A binder for this site on the large ribosomal subunit protein uL23 of Halobacterium salinarum must accommodate two kinds of chemistry. Acidic side chains on the target's helices, which are costly to remove from water, lie alongside methionines and nonpolar loop residues.

Target sequence: SSIIDYPLVTEKAMDEMDFQNKLQFIVDIDAAKPEIRDVVESEYDVTVVDVNTQITPEAEKKATVKLSAEDDAQDVASRIGVF

Starting design, a 78-residue minibinder: SEEILRQFRELQREAEREGKKELAEAFRKAIKYLEALPEHENILNIAENILEHRDAPEEQLILGAKFIVRYGKKEAAR

Modelled complex:
């Protein structure tokens, strides 16, 4: 709907959820980090402390979003129904 | 919660019948956490989403079932 295309779910993504309080998304190739932060915070009602992006071999933009300590990435993922 | 559990058991049996051993094992483990935490809203929400997308690729279903296990372990330890 917005600049977020879909959440990314892999073994690595689940490890980062469990141990680093991070969520991963495939986002619009033109999306900037502040834009991604704002959309994730508003759409999922969380506080984002860091956003990292990278371009995948498939030429998609992957955003790794670290949540504040007040938010639990596993709870958020379960609430928004990533699977 | 009883209906969700019933459908997961059917998925597990179906995976066994189709020879999909990894998927069957993933569902078997997830079922144990659905049984242990039958009223947990977020776990039930994940389970419902998996059931709604039961035609998804096998690897995606395995990852969903593994998430129930990982999240269930954390929630059971609380």
């Amino acid at each position: 709907s917005s600049i977020i295309d879909y959440p990314l779910v892999t073994e690595k993504a689940m490890d980062e959820m469990d141990f680093q309080n991070k969520l991963q998304f495939i986002v619009d190739i033109d999306a900037a980090k502040p834009e991604i932060r704002d959309v994730v915070e508003s759409e999922y009602d969380v506080t984002v402390v860091d956003v990292n992006t990278q371009i995948t071999p498939e030429a998609e933009k992957k955003a790794t979003v670290k949540l504040s300590a007040e938010d639990d990435a596993q709870d958020v993922a379960s609430r928004i129904g990533v699977f | 919660s009883e209906e969700i559990l019933r459908q997961f058991r059917e998925l597990q049996r179906e995976a066994e019948r189709e020879g999909k051993k990894e998927l069957a094992e993933a569902f078997r483990k997830a079922i144990k956490y659905l049984e242990a935490l039958p009223e947990h809203e977020n776990i039930l929400n994940i389970a419902e989403n998996i059931l709604e997308h039961r035609d998804a690729p096998e690897e995606q279903l395995i990852l969903g079932a593994k998430f129930i296990v990982r999240y269930g372990k954390k929630e059971a330890a609380r």

Nothing here is measured in a laboratory: the structures are predicted, and each outcome is a computed judgment of the interface. The starting design meets the target through helices 3 and 4. Each trial mutates the incumbent, the best design so far, and is compared with it.

## Trial 1: K73I

K73I, in helix 4, is predicted to be neutral and is not retained. Neither lysine nor isoleucine makes a persistent contact with the target here.

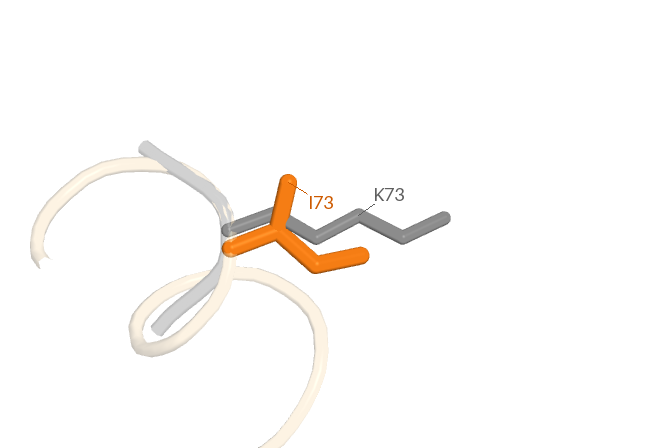
K73I, with the old side chain gray and the new one orange; target residues, blue in close-ups, are too distant to appear. The close-ups each come from a single predicted structure, whose polar contacts are dashed; the text follows the consensus of the predictions, so the two can differ.

## Trial 2: F67I

F67I, in helix 4, ranks far lower. The phenylalanine rests against target M14, M17, S78 and F83, whereas the mutant cannot be placed reliably on the target. A shorter, branched side chain probably cannot span this largely nonpolar surface.

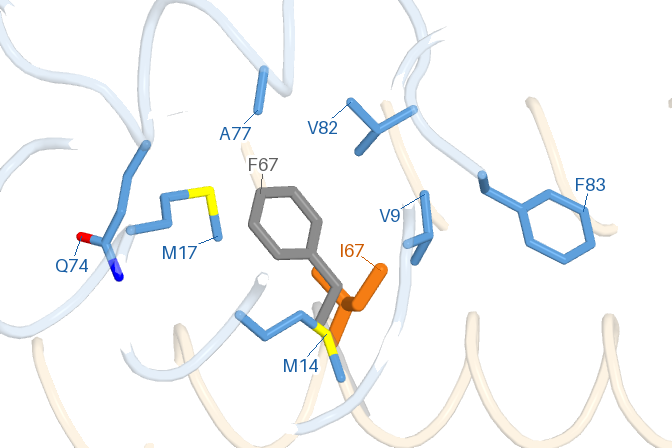
F67I among target residues including M14, M17 and F83.

## Trial 3: L63D

With L63D, in helix 4, the modelled interface improves, and the mutant becomes the incumbent. Leucine contacts target V9, T10, E11 and M14; aspartate keeps only V9. Elsewhere, binder N49 gains contact with target G81 and a hydrogen bond to the V82 backbone, while binder H53 meets target F83. The benefit may therefore be indirect, arising from closer engagement of helix 3.

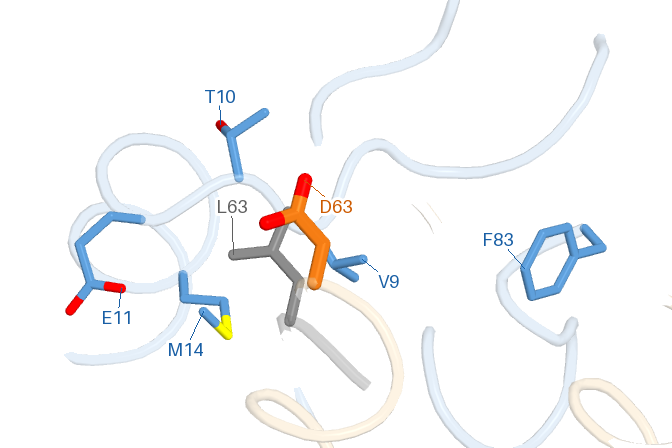
L63D beside target V9, T10, E11 and M14.

## Trial 4: Q60F

The calculation strongly disfavors Q60F, in helix 4. Glutamine lies against target F83, and its replacement leaves no dependable binding geometry. Although aromatic rings can stack, there may be no room for a rigid ring here.

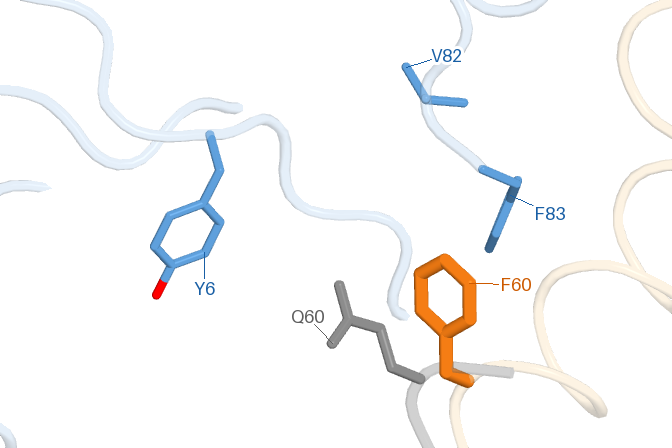
Q60F with target Y6, V82 and F83.

## Trial 5: R70E

R70E, in helix 4, is expected to give a much weaker binder. Arginine forms salt bridges with target E11, D15 and D18 and leans on M14. With glutamate, no convincing complex emerges, most likely because attraction to this acidic cluster turns into repulsion.

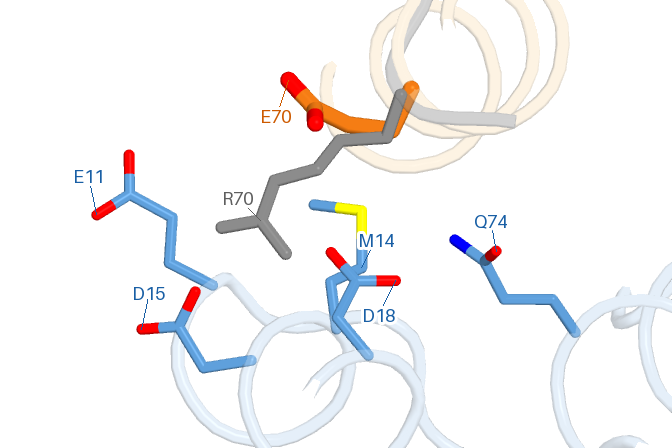
R70E with target E11, M14, D15 and D18.

## Trial 6: F67Y

F67Y is predicted to be highly deleterious. In the incumbent, the ring sits among target V9, M14, M17, A77, S78 and V82; with tyrosine, the binder's placement becomes uncertain. The only addition is a hydroxyl, which suggests that this pocket lacks either the space or a hydrogen-bond partner for it.

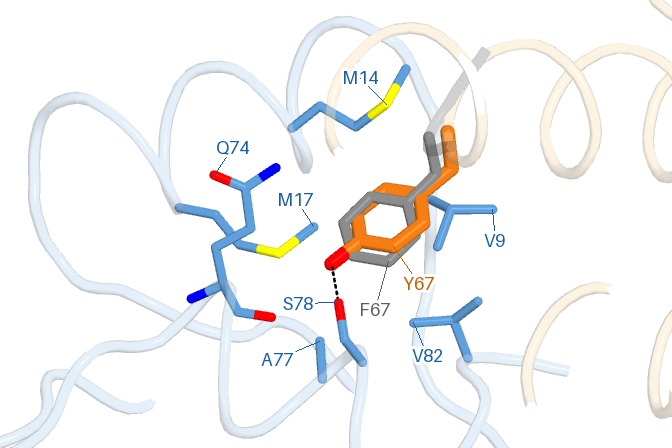
F67Y among target residues including V9, M14, M17 and V82.

## Trial 7: N42S

N42S, in helix 3, ranks lower. Serine preserves the hydrogen bond to target S78 but loses asparagine's packing against it. Hydrogen bonds from binder N45 to the target R79 backbone and from binder Y71 to target S78 also disappear, and these wider losses may account for the decline.

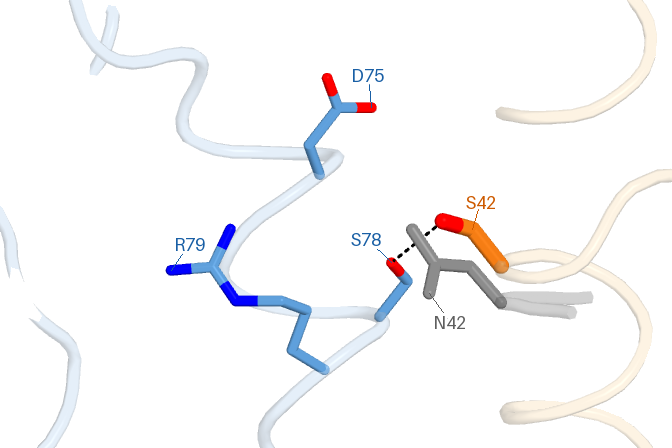
N42S near target D75, S78 and R79.

## Trial 8: F67N, R70I and K74Y

When F67N, R70I and K74Y are combined in helix 4, the modelled interface deteriorates sharply. The binder gives up the pocket-filling ring, the arginine at the acidic cluster, and a lysine that pairs with target D72 and hydrogen-bonds to Q74. No reliable arrangement remains, and the individual effects cannot be separated.

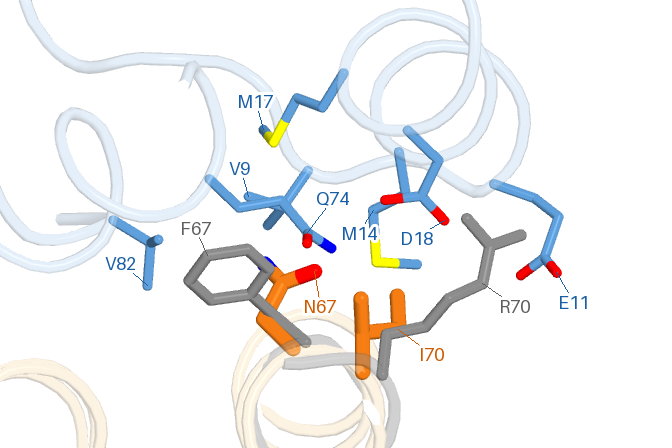
F67N and R70I, overlaid on the earlier design's pose, near target E11, M14, M17 and D18.

## Trial 9: L61Y

L61Y, in helix 4, ranks far below the incumbent. Both side chains contact target F83, and binder F67 adds a contact with target Q74. These contacts do not explain so large a drop.

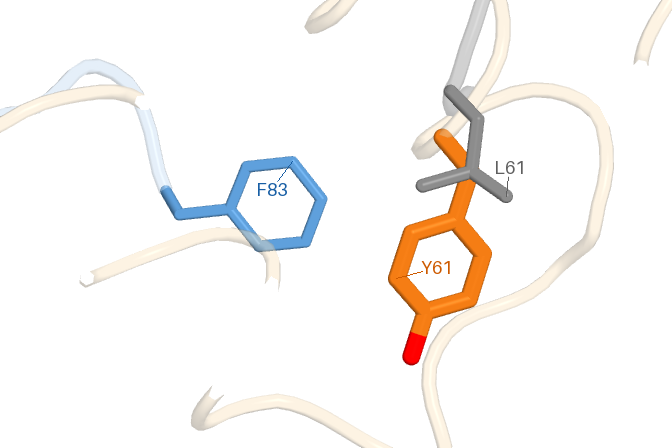
L61Y next to target F83.

## Trial 10: Y71R

Y71R, in helix 4, is disfavored by the calculation. Tyrosine covers target Q74, D75 and S78 and hydrogen-bonds to D75 and S78. Arginine keeps Q74 and forms a salt bridge with D75, but leaves S78. Binder N42 also loses its hydrogen bond to target S78, and binder F67 exchanges target V9 for Q74. A complementary charge apparently does not compensate for the ring's broader fit.

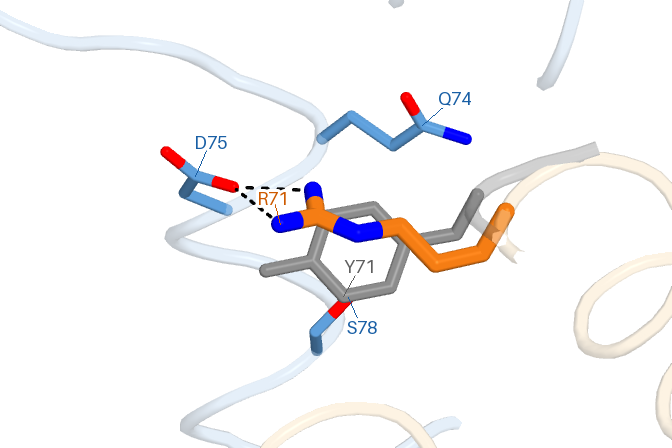
Y71R with target Q74, D75 and S78.

## Trial 11: A56G

The loop mutation A56G is expected to weaken binding greatly. Removing the methyl group ends this position's contact with target F83. Binder N49 trades hydrogen bonds to the target V82 and F83 backbone for bonding to G81, and binder F67 again shifts from target V9 to Q74. Lost packing and glycine's flexibility may both unsettle this region.

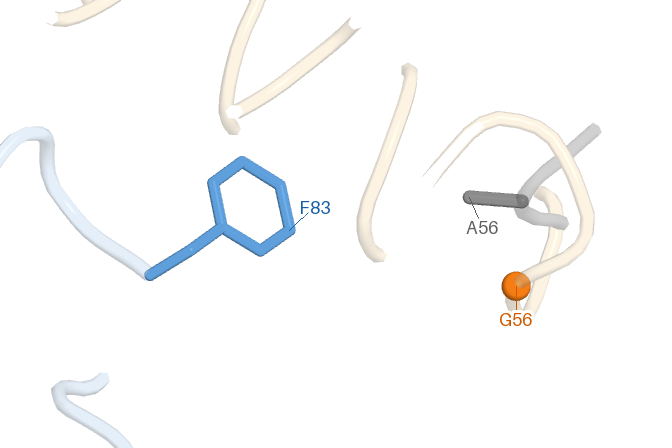
A56G beside target F83.

## Trial 12: N42G

N42G is predicted to be beneficial and joins L63D in the incumbent. Glycine forfeits the hydrogen bond to target S78 and only grazes that residue, while target V82 gains contact with binder I46 and loses it with binder F67. Removing the side chain may let helix 3 settle in a way that serine, still bonded to S78, does not.

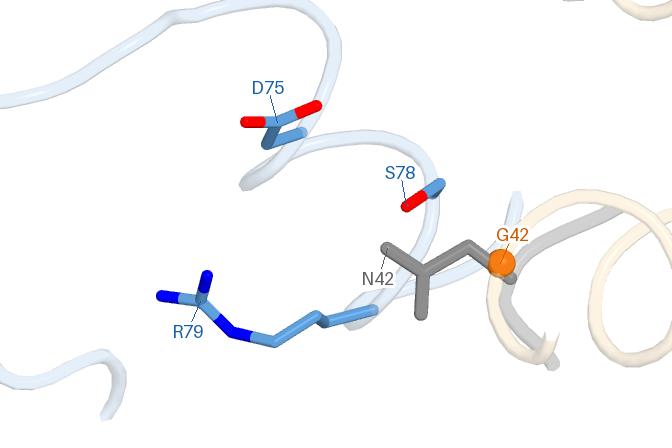
N42G near target D75, S78 and R79.

## Trial 13: G42N, L61I and G64W

Together, G42N, L61I and G64W rank far lower. Asparagine restores the hydrogen bond to target S78, and isoleucine scarcely reaches target F83. In helix 4, G64 only brushes target V9 and V82, whereas tryptophan presses against P7, V9, G81 and F83. Binder I46 loses target G81 and V82, and binder N49 loses its bond to the F83 backbone. The bulky ring may displace helix 3, although its effect is not isolated.

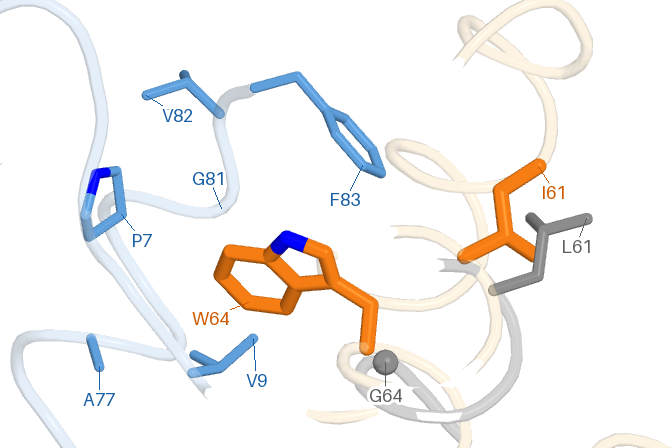
G64W and L61I with target P7, V9, G81 and F83.

## Trial 14: L61Y, F67I and E75D

The helix 4 combination of L61Y, F67I and E75D is strongly disfavored. The original residues respectively contact target F83, fill the methionine-lined pocket and sit near the like charge of target D75. The mutant has no well-defined placement. L61Y and F67I are each very deleterious alone in the predictions, so little can be inferred about E75D.

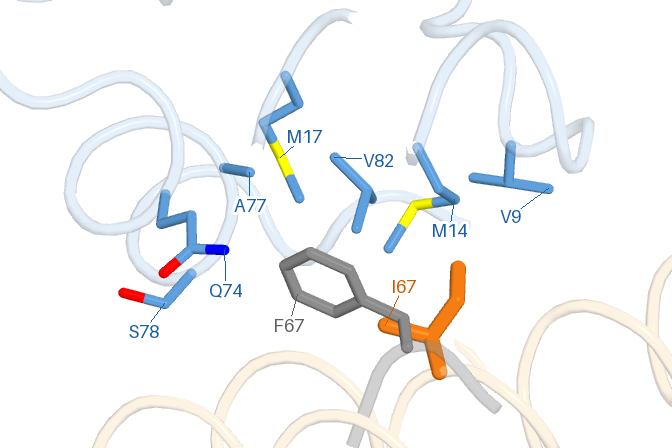
F67I among target residues including M14, M17, A77 and S78.

## Trial 15: E39S

E39S leaves the ranking essentially unchanged, and the incumbent stands. This loop position has no lasting contact with the target before or after its charge is removed.

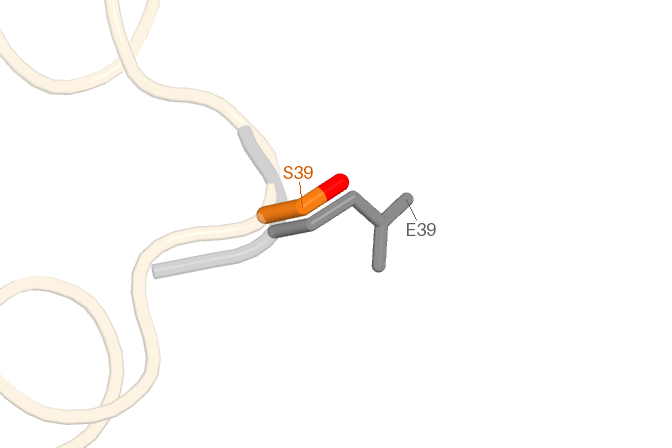
E39S, with no target residue near enough to be drawn.

## Trial 16: E22R, D63L and A76L

The design carrying E22R, D63L and A76L ranks higher and becomes the incumbent. Positions 22, in helix 2, and 76, in helix 4, make no sustained target contact in either form. The restored L63 meets target T10 and E11, where aspartate meets V9. Binder F67 moves from target V9 to V82, and binder I50 loses target F83. These contacts offer no clear explanation, and no single mutation can be credited, but aspartate at 63 is evidently dispensable in this background.

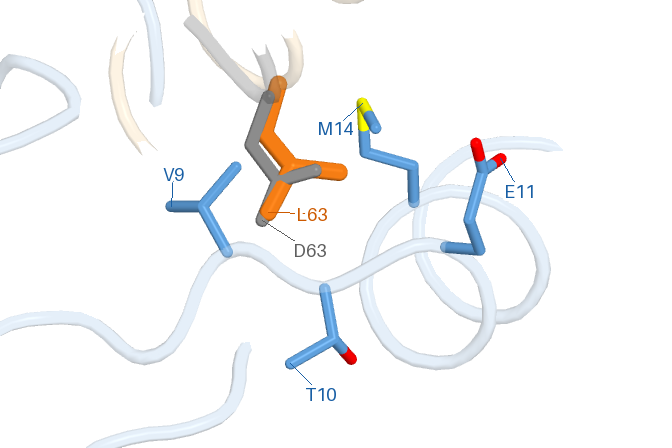
D63L beside target V9, T10, E11 and M14.

## Trial 17: H53L, L61Y and K66A

With H53L, L61Y and K66A, the modelled interface deteriorates severely. Position 53, in helix 3, releases target F83, and position 61 loses its marginal contact with it. In helix 4, K66A removes a salt bridge to target E11 and leaves only a glancing contact with M14. Binder L63 and F67 pick up target F83 as binder A56 loses it, and binder N49 shifts a backbone hydrogen bond from target V82 to G81. Both the lost charge pair and this rearrangement may contribute.

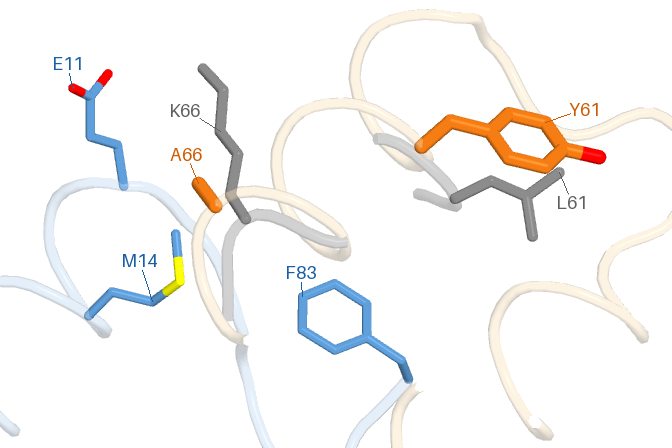
K66A and L61Y with target E11, M14 and F83.

## The final design and what the predictions favor

The best design comes from trial 16: SEEILRQFRELQREAEREGKKRLAEAFRKAIKYLEALPEHEGILNIAENILEHRDAPEEQLILGAKFIVRYGKKELAR

It differs from the start by E22R, N42G and A76L, since position 63 returns to leucine. It ranks far higher than the starting design, and its interface is predicted with confidence.

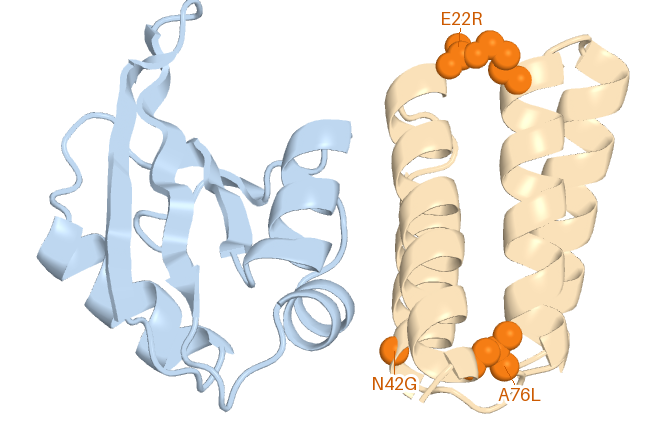
The final complex, with the target pale blue, the binder pale orange and side chains that differ from the start as orange spheres.

The predictions favor a nonpolar center flanked by positive charge. Binder F67 occupies the pocket formed by target M14, M17, A77 and V82, where neither isoleucine nor tyrosine substitutes. Binder R70 engages target E11, D15 and D18, and reversing its charge is strongly disfavored. Binder K66 and K74 pair with target E11 and D72, although neither is tested alone. At binder position 71, tyrosine is preferred to arginine for covering target Q74, D75 and S78.

Around the target's terminal G81, V82 and F83, the favored design keeps packing from binder I46, H53, A56 and Q60, along with backbone hydrogen bonds from N49. The calculations argue against phenylalanine at binder position 60, tyrosine at 61 and glycine at 56. At position 42, they favor glycine over asparagine or serine, even at the cost of a hydrogen bond.